Side-chain changes in an antibody against an HTH arsR-type protein

The target is an HTH arsR-type domain-containing protein from the Terrabacteria group: MTRPTGDDLVEVLAALANPLRLRIVATLAGGRDYVSHLAREIGISRPLLHMHLQRLEAAGLVVGTLELSADGKAMKYYEVAEFDVRLTASTLAEAAQTLTDPEKGPGRKERS

The starting antibody Fv, with its heavy chain (HC) and light chain (LC) each numbered sequentially: VH: QITLKESGPTLVKPTQTLTLTCTVSGFSVSSSIVHWIRQPPGKALEWLGVISDEGLKFYNAAFMSRLTITKDNSKNQVVLTMNNMDPVDTATYYCARDFLGGSYFDYWGQGTLVTVSS VL: DIQMTQSPSSLSASVGDRVTITCKASQDIYGGLAWYQQKPGKAPKLLIYDASTRFTGVPDRFSGSGYGTDFTFTISSLQPEDIATYFCQQADGNPDTFGQGTKLEIK

Every structure and binding outcome here is a computed prediction, not a measurement.

Problem: Is the design with LC D92W and LC N94Y predicted to bind better than the start?

Solution: No, it is predicted far worse. In CDR-L3, D92 forms a salt bridge with target R40, and N94 rests on target P47. With two aromatics in their place, the antibody finds no reliable pose. Lost charge or added bulk could be responsible. The start remains the working design.

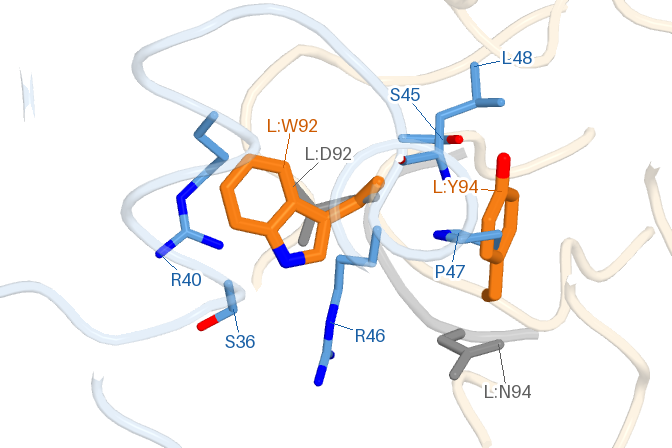
LC D92W and N94Y overlaid on the earlier pose near target R40 and P47, with old side chains gray, new ones orange and target residues blue. In every panel, a dashed line is a polar contact in that particular model; the discussion ignores those that don't recur across predictions.

Problem: Better, worse or tie: what is the prediction for HC G102Q with LC Y30D?

Solution: Worse, by a wide margin. HC G102, in CDR-H3, grazes target S45, while LC Y30, in CDR-L1, lies against target R40. The new complex is too uncertain to show which change is at fault.

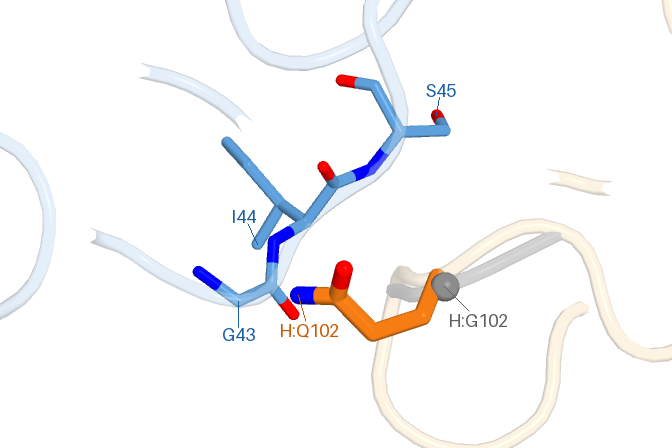
HC G102Q overlaid on the earlier pose, beside target G43, I44 and S45.

Problem: Do HC F58Y, HC S103D and LC N94Y strengthen predicted binding?

Solution: No, modelled binding gets weaker. HC F58 sits against target P47, H50 and M51, HC S103 hydrogen-bonds to target S45, and LC N94 also meets P47. The changes add a hydroxyl, a charge and a ring around one small patch, but no dependable pose reveals their effects.

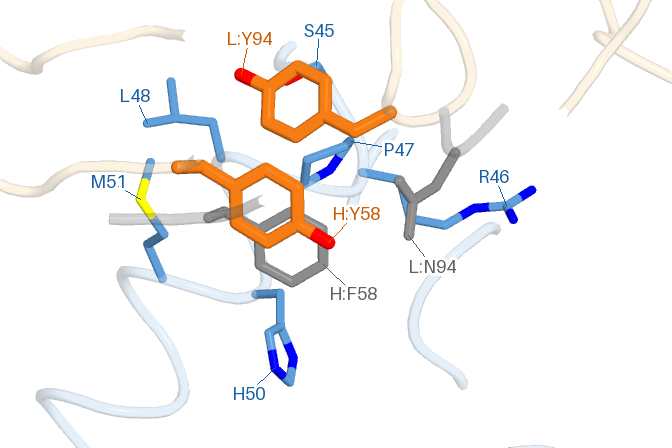
HC F58Y and LC N94Y around target P47, H50 and M51.

Problem: Suppose HC S52D, LC Y30D and LC N94D are present. Is a poorer binder expected?

Solution: Yes, a poorer one is predicted. The original residues lie by target M51, R40 and P47, respectively. Aspartates might seem suited to an arginine-rich site, yet these yield no convincing pose, suggesting that negative charge alone is not enough.

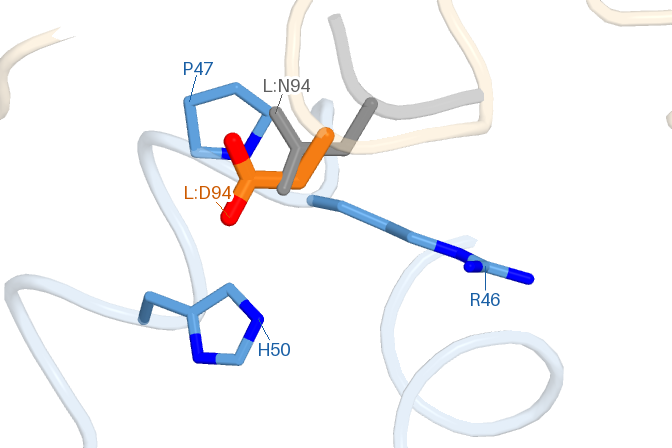
LC N94D with target R46, P47 and H50.

Problem: Does LC Y30P retain less predicted affinity than the working design?

Solution: Yes, it is computed to retain far less. The tyrosine that lay against target R40 is gone, and the antibody cannot be placed reliably. Proline offers arginine neither an aromatic face nor an opposite charge, and it may also distort CDR-L1.

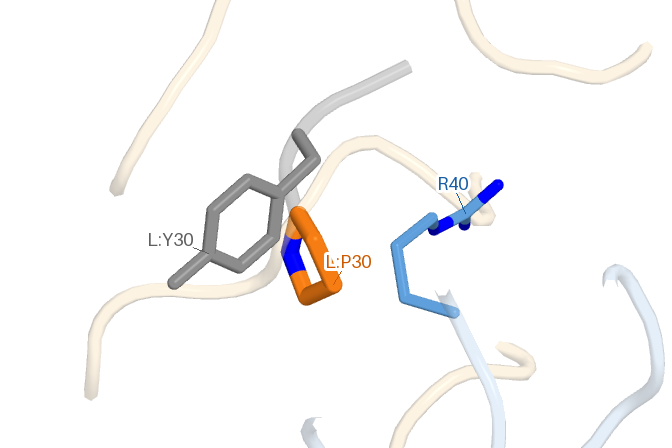
LC Y30P beside target R40.

Problem: Does HC S52N disrupt the modelled association with the target?

Solution: No, predicted association is strongly promoted. Serine at this CDR-H2 position hardly reaches target M51, whereas asparagine settles against it. HC V50 also gains contact with target L48, and HC F58 with target Q54. The longer side chain probably seats the heavy chain more snugly along this helix. S52N joins the working design.

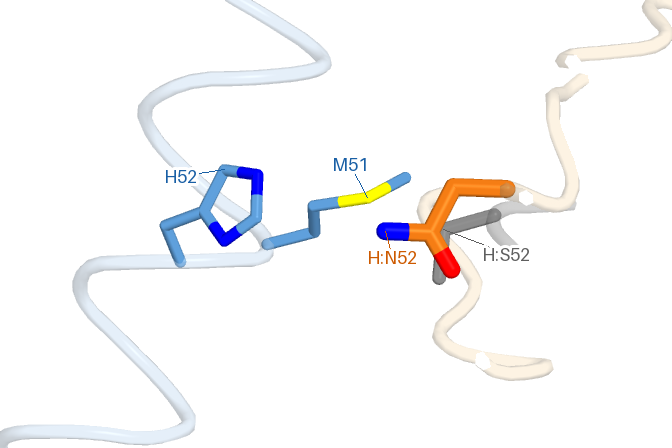
HC S52N with target M51 and H52.

Problem: Is the design with HC V50I, HC G101Q and LC G93Y predicted to be the better binder?

Solution: No, it is predicted much worse. HC V50 touches target L48 and M51, HC G101 makes a backbone hydrogen bond with target S45, and LC G93 skims target R46 and P47. All three replacements are larger, so crowding is plausible, though there is no trustworthy pose to confirm it.

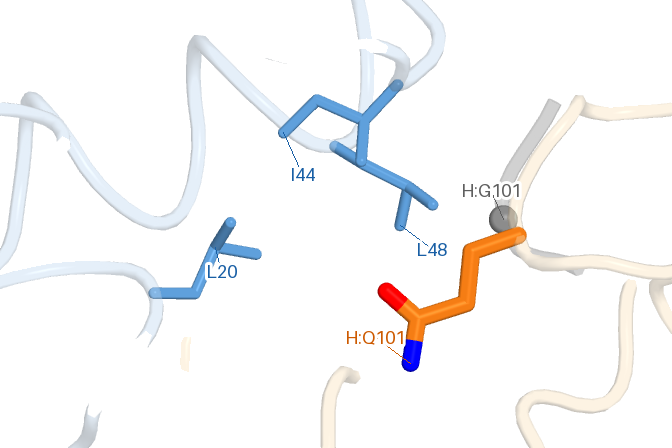
HC G101Q overlaid on the earlier pose, near target L20, I44 and L48.

Problem: How should HC G102K, LC Y30D and LC N94W together be tagged: better, worse or tie?

Solution: Better, in the prediction. LC D30 forms a salt bridge with target R40, where tyrosine only packed. LC N94, which lay against target R46, gives way to a tryptophan covering the nonpolar P47, L48 and M51. HC K102 just brushes the target loop from G43 to S45.

The pose shifts, adding salt bridges from LC D28 to target K73 and from LC D92 to target R46, while HC W47, V50 and N52 lose some packing. No single change can take the credit, and all three carry forward.

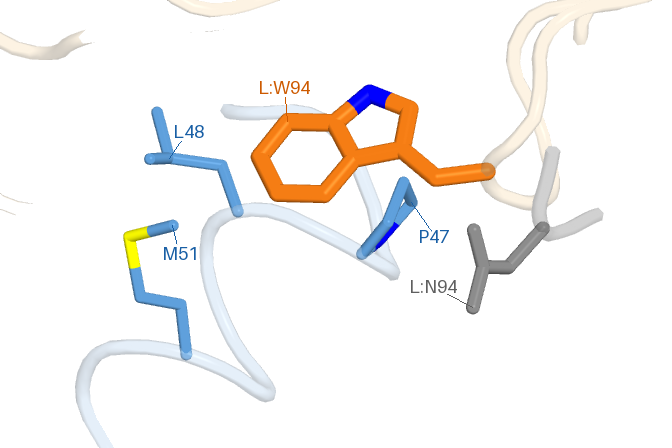
LC N94W near target P47, L48 and M51, with the earlier binder overlaid on this design's pose.

Problem: Do HC D53S and HC L56I strengthen modelled binding?

Solution: No, predicted binding weakens. In CDR-H2, position 53 loses its faint touch on target N18. I56 keeps leucine's contact with target M51 and adds R55, which also forms a salt bridge with HC E54. These apparent gains leave the decline unexplained.

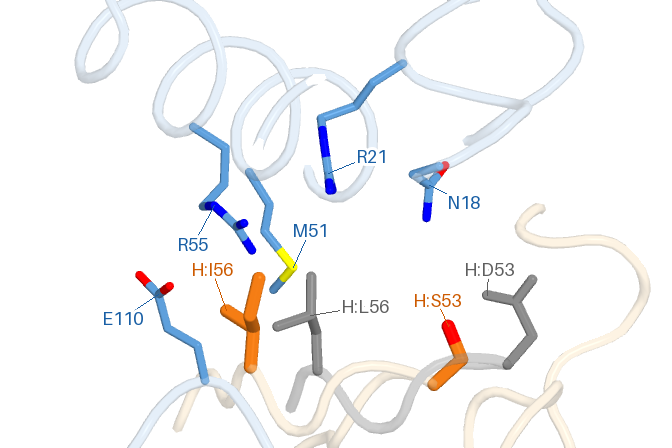
HC D53S and L56I with target N18, R21, M51 and R55.

Problem: Suppose HC L56Q is present. Does the antibody become a poorer predicted binder?

Solution: No, it is computed to be about as good as before. Glutamine lies against target M51 as leucine does, and HC E54 again pairs with target R55. The position seems to tolerate a polar side chain, but the working design keeps leucine.

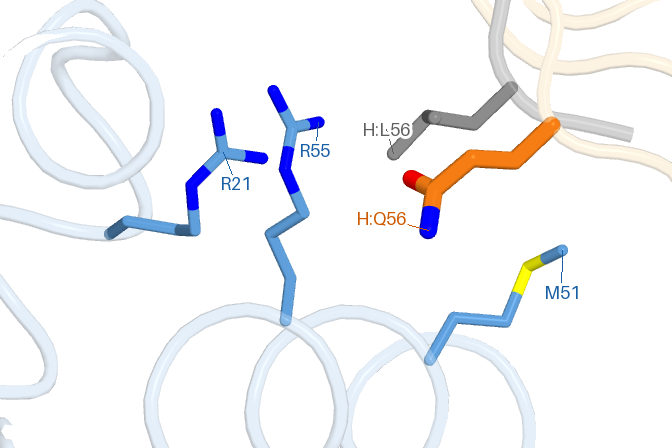
HC L56Q with target R21, M51 and R55.

Problem: Does the design with HC K57F and LC W94A retain less predicted affinity?

Solution: No, modelled affinity is about the same. HC position 57 stays at the fringe, near target M51. LC A94 keeps target P47 but gives up L48 and M51, and the pose shifts, breaking the salt bridges to target K73 and R46. Meanwhile HC W47, N52 and L56 pick up target P47, M51 and R55, respectively, which may compensate. Neither change is kept.

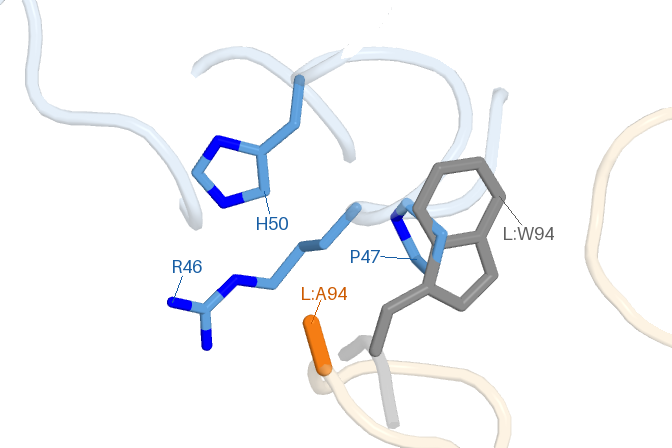
LC W94A near target R46, P47 and H50, with the earlier binder overlaid on this design's pose.

Problem: Do HC S103M, LC D92Y and LC W94D disrupt predicted association?

Solution: Yes, modelled association is badly disrupted. LC position 92 trades its salt bridge and backbone hydrogen bond with target R46 for a hydrogen bond to R40. LC D94 puts a charge against nonpolar target P47 and misses L48 and M51, and LC D28 loses target K73. These costs apparently outweigh added heavy-chain packing, including M103 against target S45 and P47.

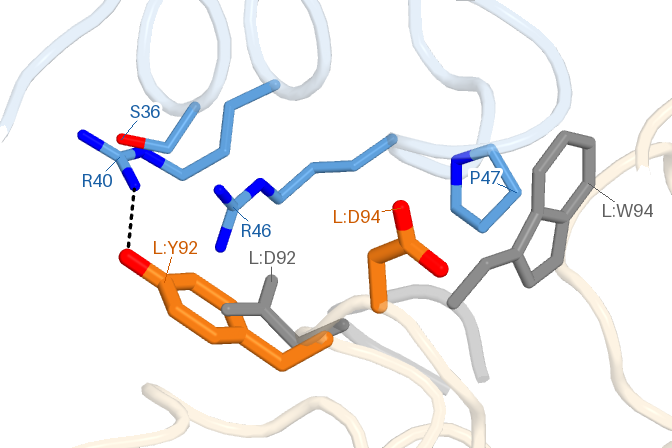
LC D92Y and W94D near target R40, R46 and P47, with the earlier binder overlaid on this design's pose.

Problem: Are HC I33W, HC K102Q and LC G93I predicted to make a better binder?

Solution: No, the prediction is far worse. HC I33, in CDR-H1, makes a hydrophobic contact with target L48, while HC K102 and LC G93 only skirt the target between G43 and P47. Extra bulk or the missing lysine could matter, but no credible pose emerges to separate them.

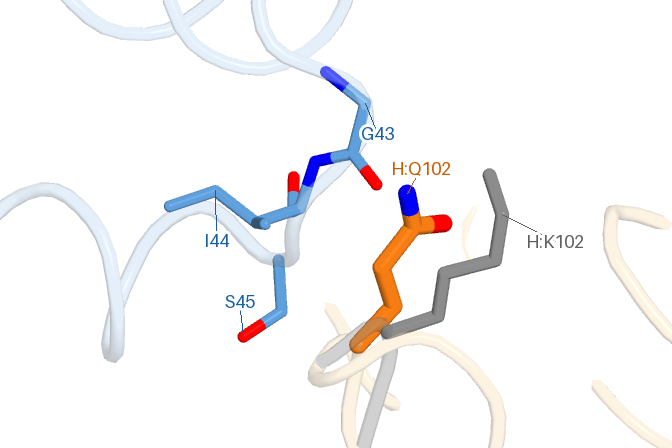
HC K102Q overlaid on the earlier pose, beside target G43, I44 and S45.

Problem: Which label fits HC G101Y: better, worse or tie?

Solution: Worse, as computed. Tyrosine preserves the backbone hydrogen bond with target S45 and adds packing against target I44 and L48, so the contacts do not explain the drop. Perhaps CDR-H3 needs glycine's flexibility to make that bond without strain.

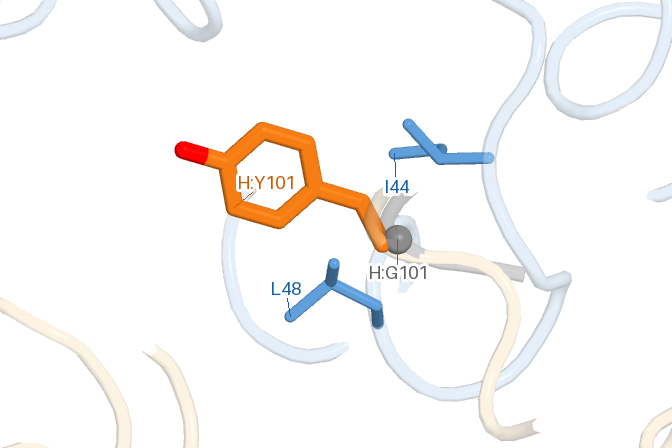
HC G101Y with target I44 and L48.

Problem: Do LC D92Y and LC W94K strengthen predicted binding?

Solution: No, modelled binding gets much weaker. The changes remove both the acid paired with target R46 and the ring covering target P47, L48 and M51, and the pose becomes uncertain. Lysine may be unwelcome so near R46. Every replacement of D92 so far has accompanied a large loss, though always alongside other changes.

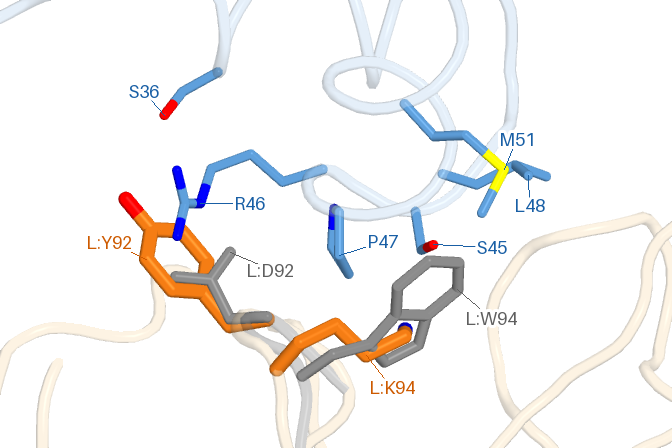
LC D92Y and W94K overlaid on the earlier pose, near target R46, P47, L48 and M51.

Problem: Suppose HC K102N is present. Is the binder expected to be poorer?

Solution: Yes, it is predicted to be far poorer. Both side chains make only glancing contact with target G43, I44 and S45, so the contacts offer no explanation. Lysine's length or charge may matter, and it may have helped LC Y30D fare better alongside G102K than alongside G102Q.

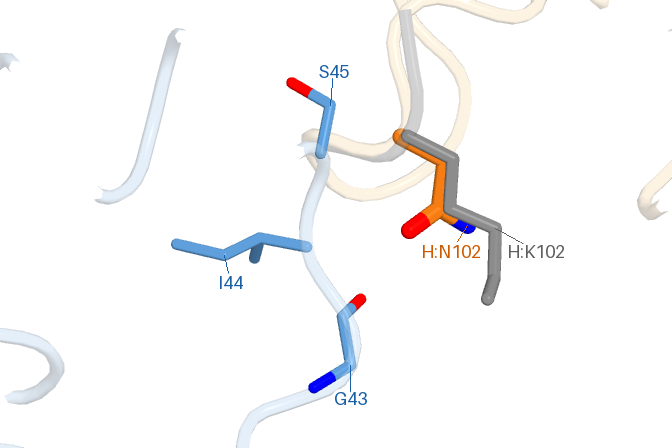
HC K102N beside target G43, I44 and S45.

Problem: Does the design with LC W94N and LC D96P retain less predicted affinity?

Solution: No, it is computed to hold more. LC D96 has no stable target contact, whereas proline sits against target P47. Position 94 returns to asparagine and rests on target R46. As the pose shifts, the salt bridges to target K73 and R46 go, but HC W47 meets target P47 and HC V50 meets L48 and M51. A nonpolar ring plausibly suits this patch better than an acid, although D96P is not tested alone. Both changes are kept.

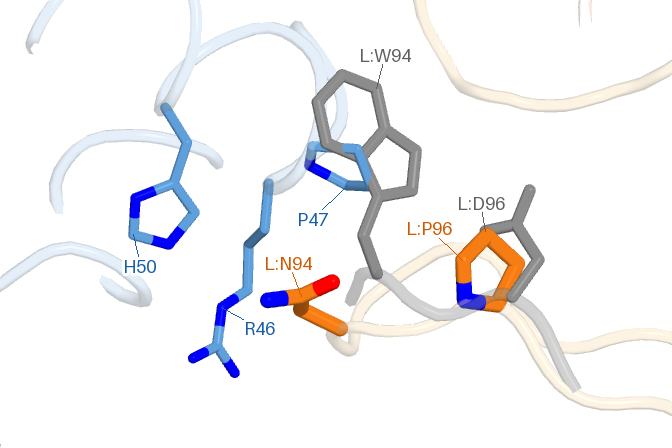
LC W94N and D96P near target R46, P47 and H50, with the earlier binder overlaid on this design's pose.

This is the best design overall, predicted to bind far better than the start and with a confidently modelled interface. Its net changes are HC S52N, HC G102K, LC Y30D and LC D96P: VH: QITLKESGPTLVKPTQTLTLTCTVSGFSVSSSIVHWIRQPPGKALEWLGVINDEGLKFYNAAFMSRLTITKDNSKNQVVLTMNNMDPVDTATYYCARDFLGKSYFDYWGQGTLVTVSS VL: DIQMTQSPSSLSASVGDRVTITCKASQDIDGGLAWYQQKPGKAPKLLIYDASTRFTGVPDRFSGSGYGTDFTFTISSLQPEDIATYFCQQADGNPPTFGQGTKLEIK

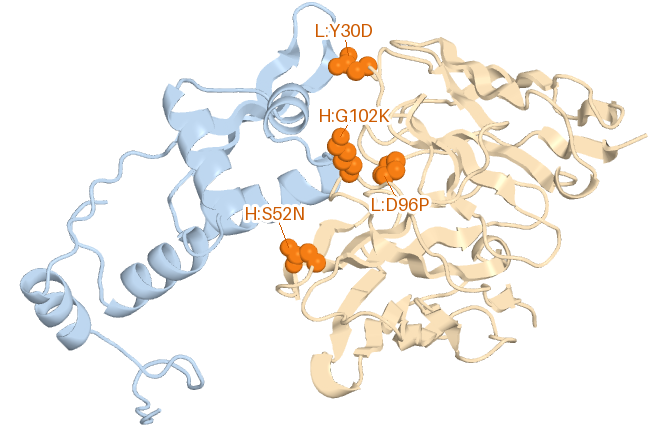
The whole final complex, with the target pale blue, the binder pale orange and side chains that differ from the start as orange spheres.

The predictions favor a close, mostly nonpolar fit around target P47, L48 and M51. HC I33, W47, V50 and F58 and LC P96 supply it, with asparagine at HC 52 reaching M51. There is some latitude at HC 56, where leucine and glutamine both serve, and at LC 94, where asparagine, tryptophan and alanine each work in the company of suitable neighbors.

Around that patch, they favor acids placed to meet particular arginines: LC D30 and D92 for target R40, and HC E54 for target R21. Along the target's S45 loop, they favor glycine at HC 101 and lysine at HC 102, with HC S103 providing a hydrogen bond.

They argue against proline at LC 30, tyrosine at HC 101 and asparagine at HC 102. Less certainly, because the changes came in groups, they also disfavor aromatics at LC 92, bulk at LC 93 and charge at LC 94. Extra contacts alone do not guarantee better predicted binding.